# Side-chain replacements in a minibinder against an Asp23 family protein

The starting design is a 92-residue minibinder that rests a helix and a strand against its target, an Asp23 family protein. Nothing here is measured: all structures and effects on binding are computed predictions.

Target sequence: MINTDLGEVKISREVINTIVRLAMSELDSVSNIPKDATKKIHTKLPKVEIENNEVKVNVYVSFYYGTEIKKEVEKLQENIKNSIETMVELKVSAVNVYVYDIMPKEEN

Starting design: NEEEEFTEEDLITMGRVGLIIKQNIISLEEDDENDEVIITLSKDAKSDDIDLVLSFIADRGWLKEAVIFGDGSAVIRLKRRHFRRIMRQAAQ

Here is the predicted structure of the unmutated complex.
Amino acid sequence: MINTDLGEVKISREVINTIVRLAMSELDSVSNIPKDATKKIHTKLPKVEIENNEVKVNVYVSFYYGTEIKKEVEKLQENIKNSIETMVELKVSAVNVYVYDIMPKEEN
Amino acid sequence: NEEEEFTEEDLITMGRVGLIIKQNIISLEEDDENDEVIITLSKDAKSDDIDLVLSFIADRGWLKEAVIFGDGSAVIRLKRRHFRRIMRQAAQ
């Protein structure tokens, strides 16, 4: 519990959050930014929890109508997991994807 | 029938959504403080079925939150009255 845990403590959650946001930006089907400026919705920042040398990540996304949501979620989960495990010496135990909206694609 | 503006296609889809929920629900929790229900759908549910459920609920502004967990199961939060409306449509 000394080696990896101590190294993990020195890596800020902000660094892990940055890795997650970059991984999310690689998917065109995902938007973190609400189009409705009348609400301060919650581009909730990813929430990172570290327990027992493992990382659990909660991310908040919206998708466009017609997206194969389960497949895109699986891609996002794998991308986030691989990005974190490549850059830090911690295993990712879960990536949970919160879907807060599904938006019309052609309205833009 | 409803005071809301449901088309015949909406009613058919709503009934289908309710049947998908009935076939795949593994838990239902109530949040009495917010008058909401929290349903959990099996990780074994077909992806197209989950997509239809989420899209229908979101299109009507009924989706409070949805979570797809790392194991593939899905949790959906919505107002109790909207959940009841969907399930009533599926009951025939």

The binder's third strand pairs with a target strand, Ala66 and Ile68 making backbone hydrogen bonds to target Val99 and Val97. Alongside, the binder's second helix lies against target Tyr65, Ile69, Lys70 and Ile102. Each mutant is made from the best design so far, called the parent, and compared with it.

## 1. V75R

Binder Val75, on the fourth strand, has no steady contact with the target. Can arginine matter here?

Result: The modelled interaction gets much stronger, and V75R is carried forward. Arg75 only grazes target Tyr98, so the contacts do not explain the gain.

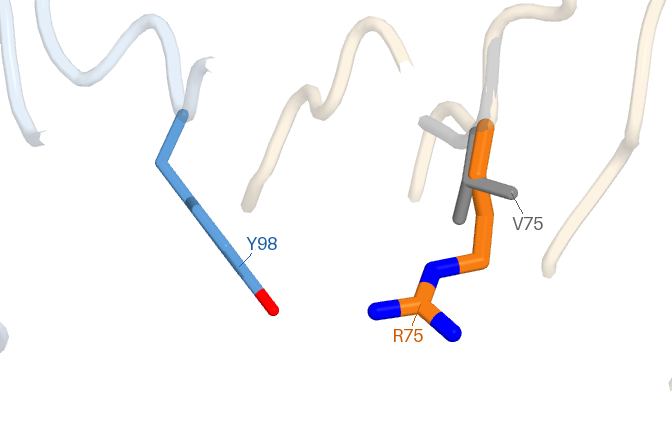
V75R near target Tyr98, with the old side chain gray, the new one orange and target residues blue. These views use one predicted model apiece and draw its polar contacts as dashes; only those that persist from model to model count as bonds in the text.

## 2. D51E/A66L

Binder Asp51 sits against target Glu68 and Ile69 and hydrogen-bonds to the backbone of Ile69 and Lys70, while binder Ala66 pairs with target Val99. What follows if both side chains grow?

Result: Predicted affinity is higher, and both replacements stay. Glu51 also reaches the backbone of target Lys71, and Leu66 adds packing against target Val99. Glutamate probably suits the exposed amide groups at the start of this target helix, though this mutant cannot divide the credit.

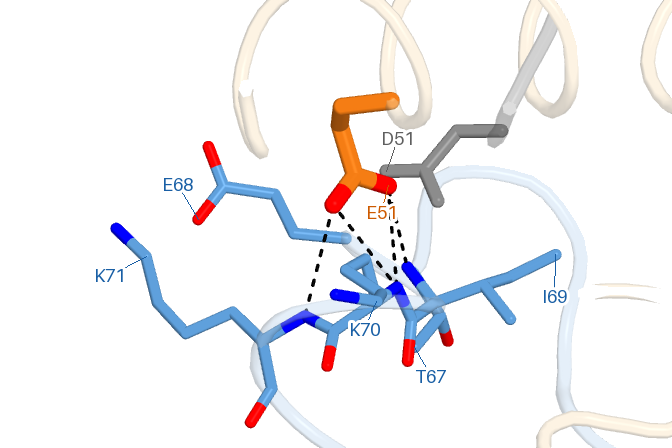
D51E beside the target stretch from Thr67 to Lys71.

## 3. L54W/G72D

Binder Leu54 leans on target Ile69, and binder Gly72 brushes target Lys70. How do tryptophan and aspartate fare in their places?

Result: The modelled interaction gets far weaker, so the parent stands. No reliable pose emerges. Tryptophan may crowd the interface, or aspartate may strain a backbone suited to glycine.

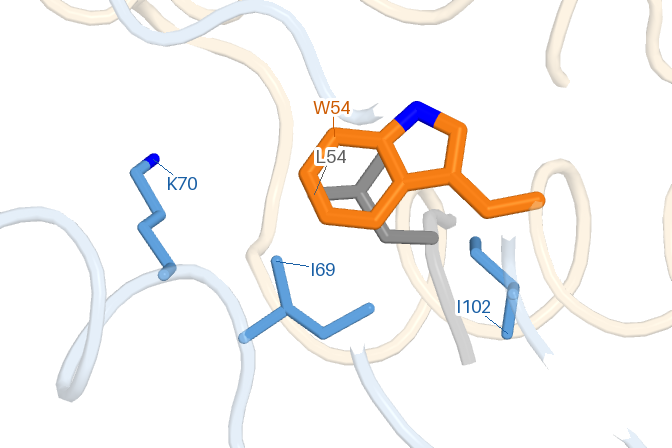
L54W with target Ile69, Lys70 and Ile102.

## 4. S47K/L66M

Binder Ser47 hydrogen-bonds to target Glu74, and binder Leu66 rests on target Val99. What do lysine and methionine bring?

Result: Predicted affinity is much lower, and neither is kept. Lys47 forms a salt bridge with target Glu74, and Met66 touches target Ile69 as well as Val99. These reasonable-looking contacts leave the loss unexplained.

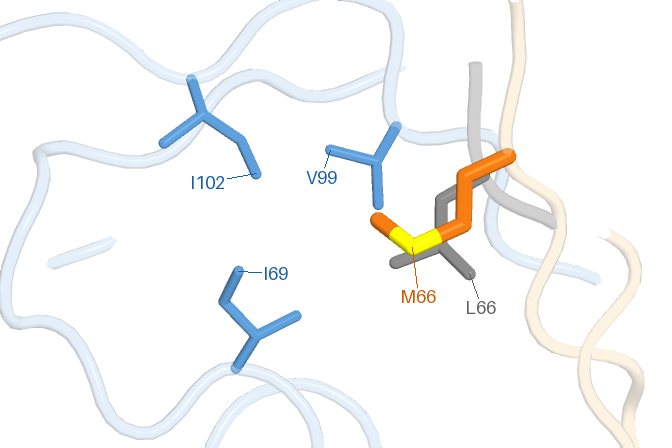
L66M among target Ile69, Val99 and Ile102.

## 5. F69G

Binder Phe69 lies against target Asn96, and its backbone hydrogen-bonds to target Gln77. Does removing the side chain make a difference?

Result: With glycine the modelled interaction is far weaker, so Phe69 stays. The backbone bond survives, but the Asn96 packing goes, and binder Ile68 loses touch with target Lys70. The ring probably supplies contact surface, while glycine may also loosen the strand.

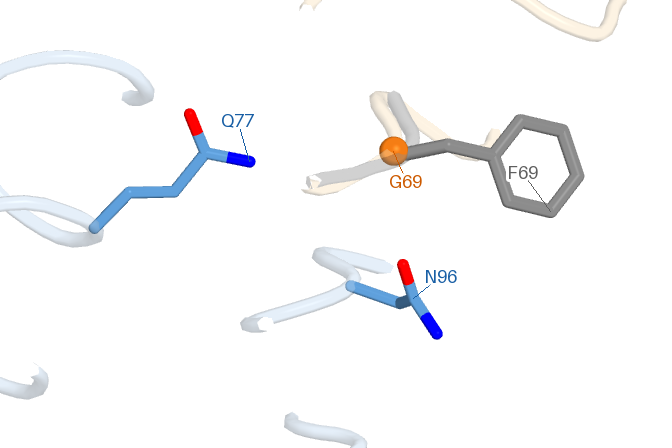
F69G beside target Gln77 and Asn96.

## 6. E51R

Binder Glu51 hydrogen-bonds to the backbone of target Ile69, Lys70 and Lys71 and also touches the acidic Glu68. What happens when its charge is reversed?

Result: Predicted affinity falls steeply, and glutamate is retained. Arg51 makes a salt bridge with target Glu68 but gives up the backbone bonds. Arginine's side chain cannot accept hydrogen bonds from those amides, and the ion pair seems a poor substitute.

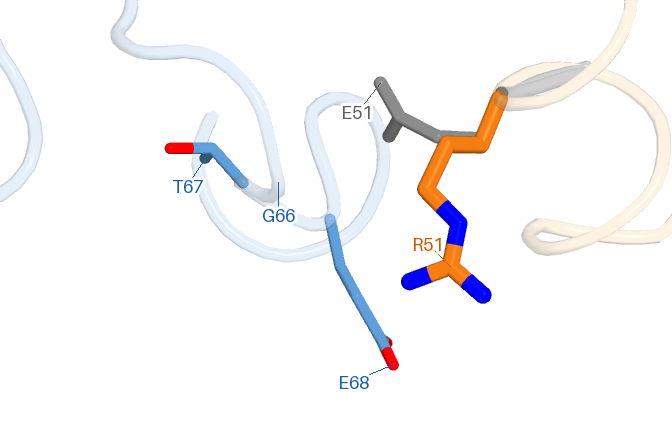
E51R near target Gly66, Thr67 and Glu68, with the old binder laid onto the new pose.

## 7. A58I/L66K

Binder Ala58 lightly touches target Tyr65, Ile69 and Ile102, while binder Leu66 meets target Val99. How does the interface respond to isoleucine and lysine?

Result: The mutant is set aside with much lower predicted affinity and no dependable pose. Placing lysine's charge against a nonpolar surface is a plausible cause, but crowding by isoleucine could contribute.

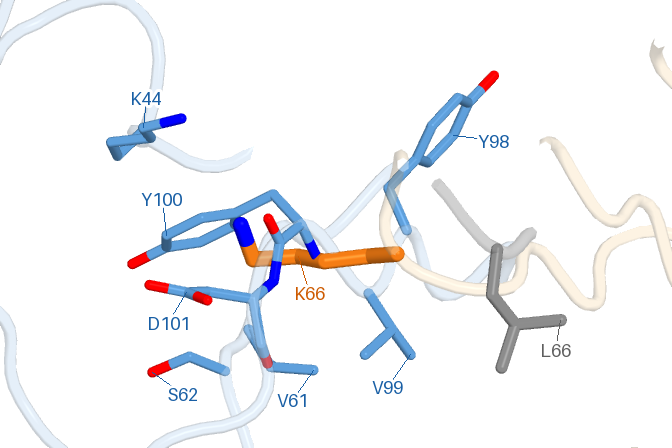
L66K laid onto the parent's pose, with target residues including Tyr98, Val99, Tyr100 and Asp101.

## 8. A58D

Binder Ala58 is just within reach of target Tyr65, Ile69 and Ile102. What does aspartate do there?

Result: The modelled interaction weakens greatly, and alanine remains. Asp58 keeps only a glancing contact with target Ile102. A carboxylate is probably costly beside these largely hydrophobic residues, which offer no countercharge.

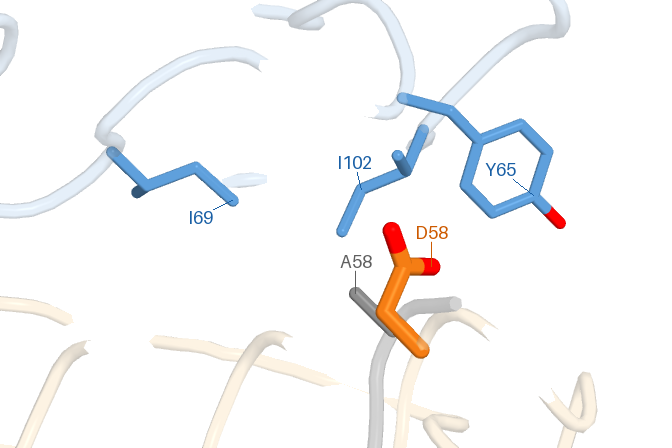
A58D facing target Tyr65, Ile69 and Ile102.

## 9. E65D/I68S

Binder Glu65 skims target Val99; binder Ile68 presses on target Lys70 and Val73 and pairs with Val97. What if both side chains shrink?

Result: Predicted affinity is about the same, and the parent is kept. Ser68 preserves the Val97 pairing and Val73 contact, and its backbone bonds to target Gln77. Elsewhere, binder Ala58, Asp59 and Gly72 gain contacts with target Ile102, Gly66 and Lys70, respectively, perhaps offsetting the lost bulk.

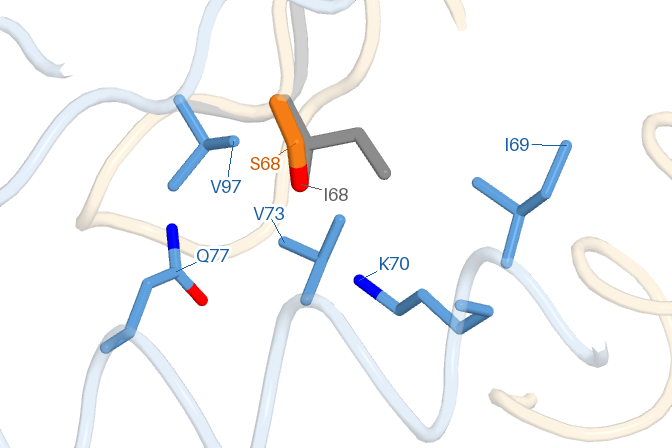
I68S with target Ile69, Lys70, Val73, Gln77 and Val97.

## 10. L66Y

Binder Leu66 meets target Val99 through both backbone bonding and packing. How does tyrosine compare?

Result: Tyrosine gives a far weaker modelled interaction and is dropped. The pose is uncertain; the large ring with its polar tip may not fit.

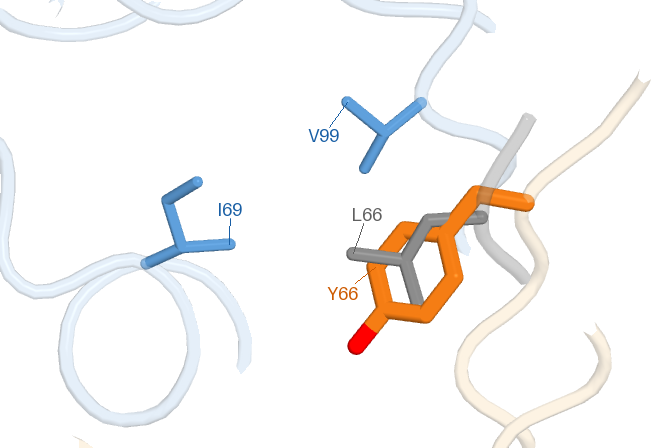
L66Y near target Ile69 and Val99.

## 11. L66F

Phenylalanine offers the ring without the hydroxyl. What happens when it replaces binder Leu66 against target Val99?

Result: Predicted affinity is again much lower, and leucine stays. Phe66 holds on to Val99, but binder Glu51 loses its bond to the backbone of target Lys70, as other contacts around that lysine rearrange. The ring's bulk may disturb how the binder's helix sits.

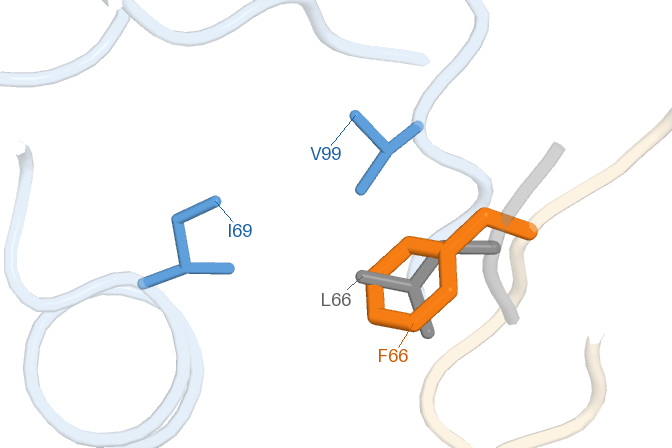
L66F near target Ile69 and Val99.

## 12. L66A

What if binder Leu66, resting on target Val99, returns to the starting alanine?

Result: The modelled interaction gets much weaker, so the parent is unchanged. Ala66 still contacts Val99, but the pose shifts, and binder Glu51 loses its bonds to the backbone of target Ile69 and Lys70. Leucine matters in its own right here, perhaps as a spacer that keeps Glu51 aligned.

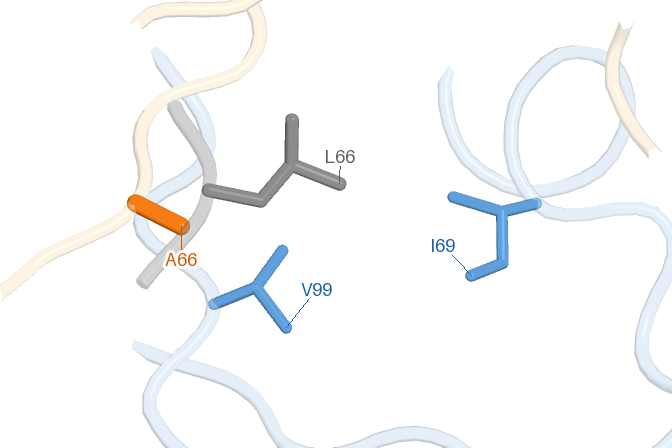
L66A near target Ile69 and Val99.

## 13. F69I

Binder Phe69 covers target Asn96 and bonds through its backbone to target Gln77. Is isoleucine, also hydrophobic, equivalent?

Result: Predicted affinity is far lower, and phenylalanine is retained. No trustworthy pose is available, but together with the glycine mutant this suggests that the flat ring itself is useful.

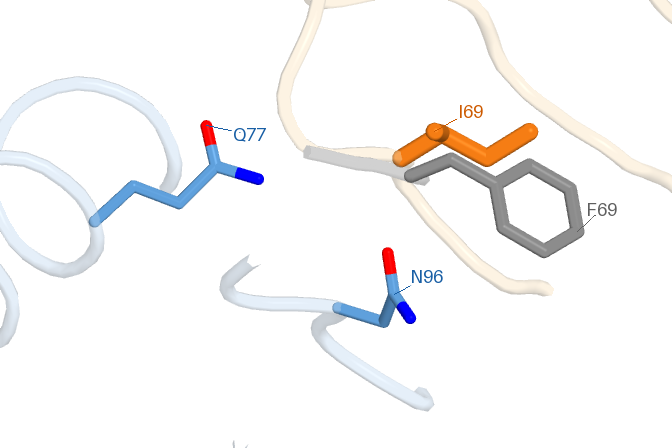
F69I beside target Gln77 and Asn96.

## 14. E51W/E65Y

Binder Glu51 caps the target helix at Ile69, Lys70 and Lys71, whereas binder Glu65 hardly reaches target Val99. What comes of making both aromatic?

Result: A much weaker modelled interaction, with no settled pose, leaves the parent in place. Tryptophan, like arginine, lacks the capping carboxylate, which is a likely cause, although Tyr65 may share responsibility.

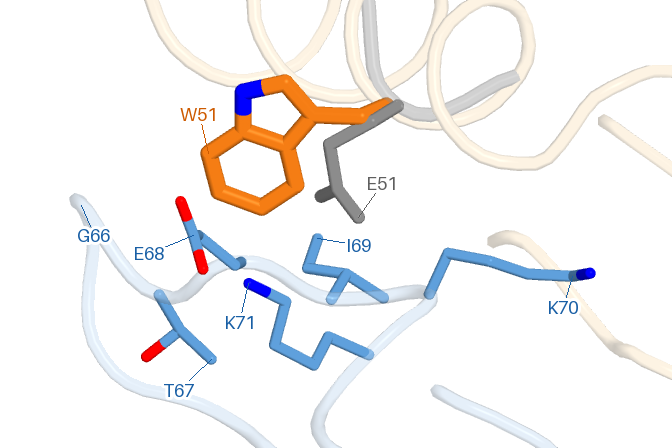
E51W laid onto the parent's pose, beside target Gly66 through Lys71.

## 15. S47D/F69G

Binder Ser47 hydrogen-bonds to target Glu74, and binder Phe69 lies on target Asn96. How does aspartate at the first site combine with glycine at the second?

Result: Predicted affinity drops sharply, and the pair is discarded. Asp47 forms a salt bridge with target Lys70 but sits near the like-charged Glu74, while Gly69 loses the Asn96 packing. F69G alone causes a large loss, so this says little about aspartate.

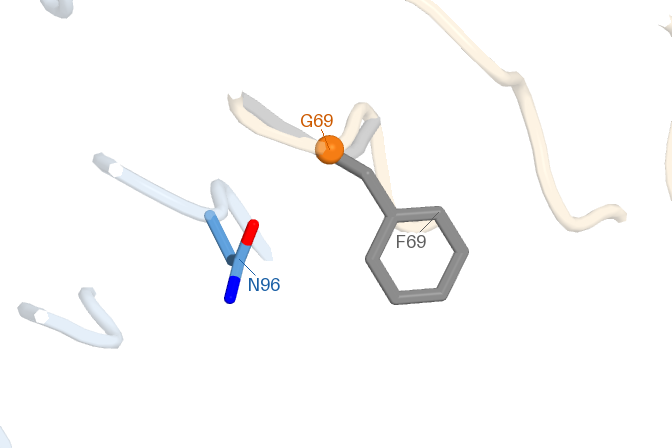
F69G next to target Asn96.

## 16. S47D/G70F

Binder Ser47 bonds to target Glu74, and binder Gly70, in a loop, makes backbone hydrogen bonds to target Val95 and Asn96. What do aspartate and phenylalanine do together?

Result: The modelled interaction gets stronger, and this mutant becomes the parent. Phe70 loses the Val95 hydrogen bond but keeps the one to Asn96 and nestles against target Lys81, Ser93, Ala94 and Val95. Asp47 again pairs with target Lys70, close to Glu74. Both the added packing and the salt bridge could help; neither replacement is tested alone.

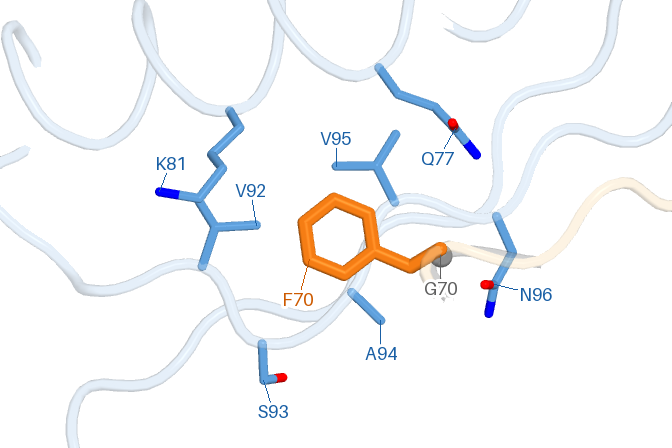
G70F with target Gln77, Lys81 and Val92 through Asn96.

## 17. V67S/G72Q

Binder Val67 rests against target Tyr98, and binder Gly72 only just meets target Lys70. What is the effect of polar side chains at both sites?

Result: Predicted affinity is lower, and neither is adopted. Gln72 hydrogen-bonds to target Lys70 and Gln77 and touches Glu74, while Ser67 still contacts Tyr98. Serine may be a poorer partner for that ring, or glutamine's bonds may not repay the cost of displacing water.

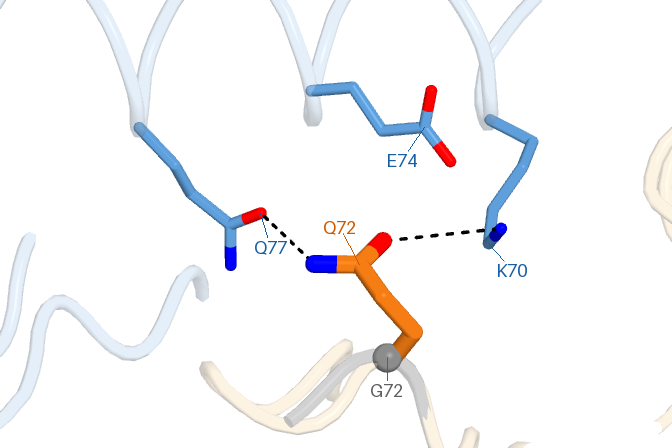
G72Q among target Lys70, Glu74 and Gln77.

## 18. L66M

Binder Leu66 still pairs with and leans on target Val99. How does the similarly sized methionine fare on its own?

Result: The modelled interaction becomes far weaker, and leucine is kept. Met66 maintains the Val99 contacts, but binder Asp47 loses its salt bridge to target Lys70, and binder Glu51 its packing against target Glu68. Leucine's branched shape, beyond its size, seems to help position the helix.

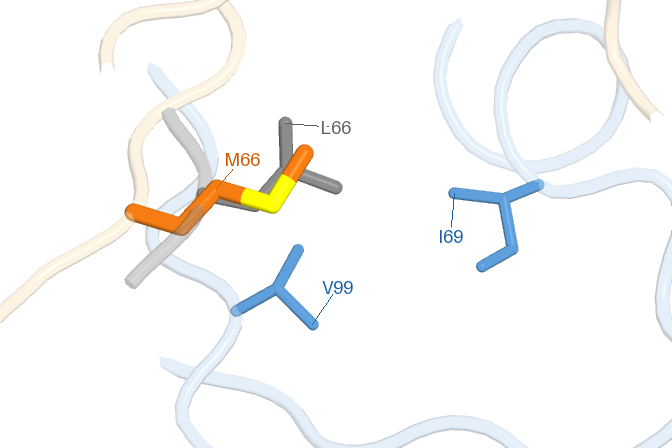
L66M near target Ile69 and Val99.

## What this target wants from a binder

The best design is mutant 16, which carries S47D/D51E/A66L/G70F/V75R. Its interface is modelled with confidence, and its predicted affinity is far higher than that of the starting design.

Final design: NEEEEFTEEDLITMGRVGLIIKQNIISLEEDDENDEVIITLSKDAKDDDIELVLSFIADRGWLKELVIFFDGSARIRLKRRHFRRIMRQAAQ

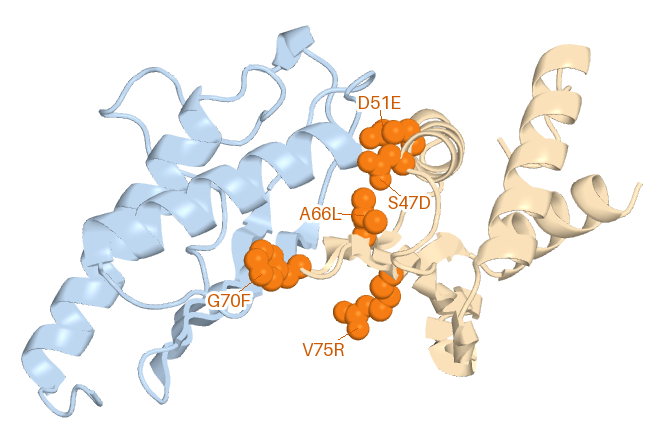
The final complex, with the target pale blue, the binder pale orange and side chains that differ from the start as orange spheres.

The predictions favor a binder strand paired with target Val97 and Val99, together with glutamate at binder position 51 to cap the target helix beginning at Ile69. On the strand, they prefer leucine at 66 over alanine, methionine, phenylalanine or tyrosine, and phenylalanine at 69 against target Asn96. Binder Asp47 and Phe70 are favored as a pair, adding a salt bridge and aromatic packing. Binder Arg75 is strongly favored for reasons the contacts do not reveal.

Binder positions 65 and 68 tolerate aspartate and serine together. The predictions argue against arginine at 51, aspartate at 58 and loss of the ring at 69. Keeping binder Leu54, Val67 and Gly72 also looks prudent, though that evidence comes only from paired replacements. Throughout, a new salt bridge or hydrogen bond is no guarantee of higher predicted affinity, especially when it displaces existing contacts.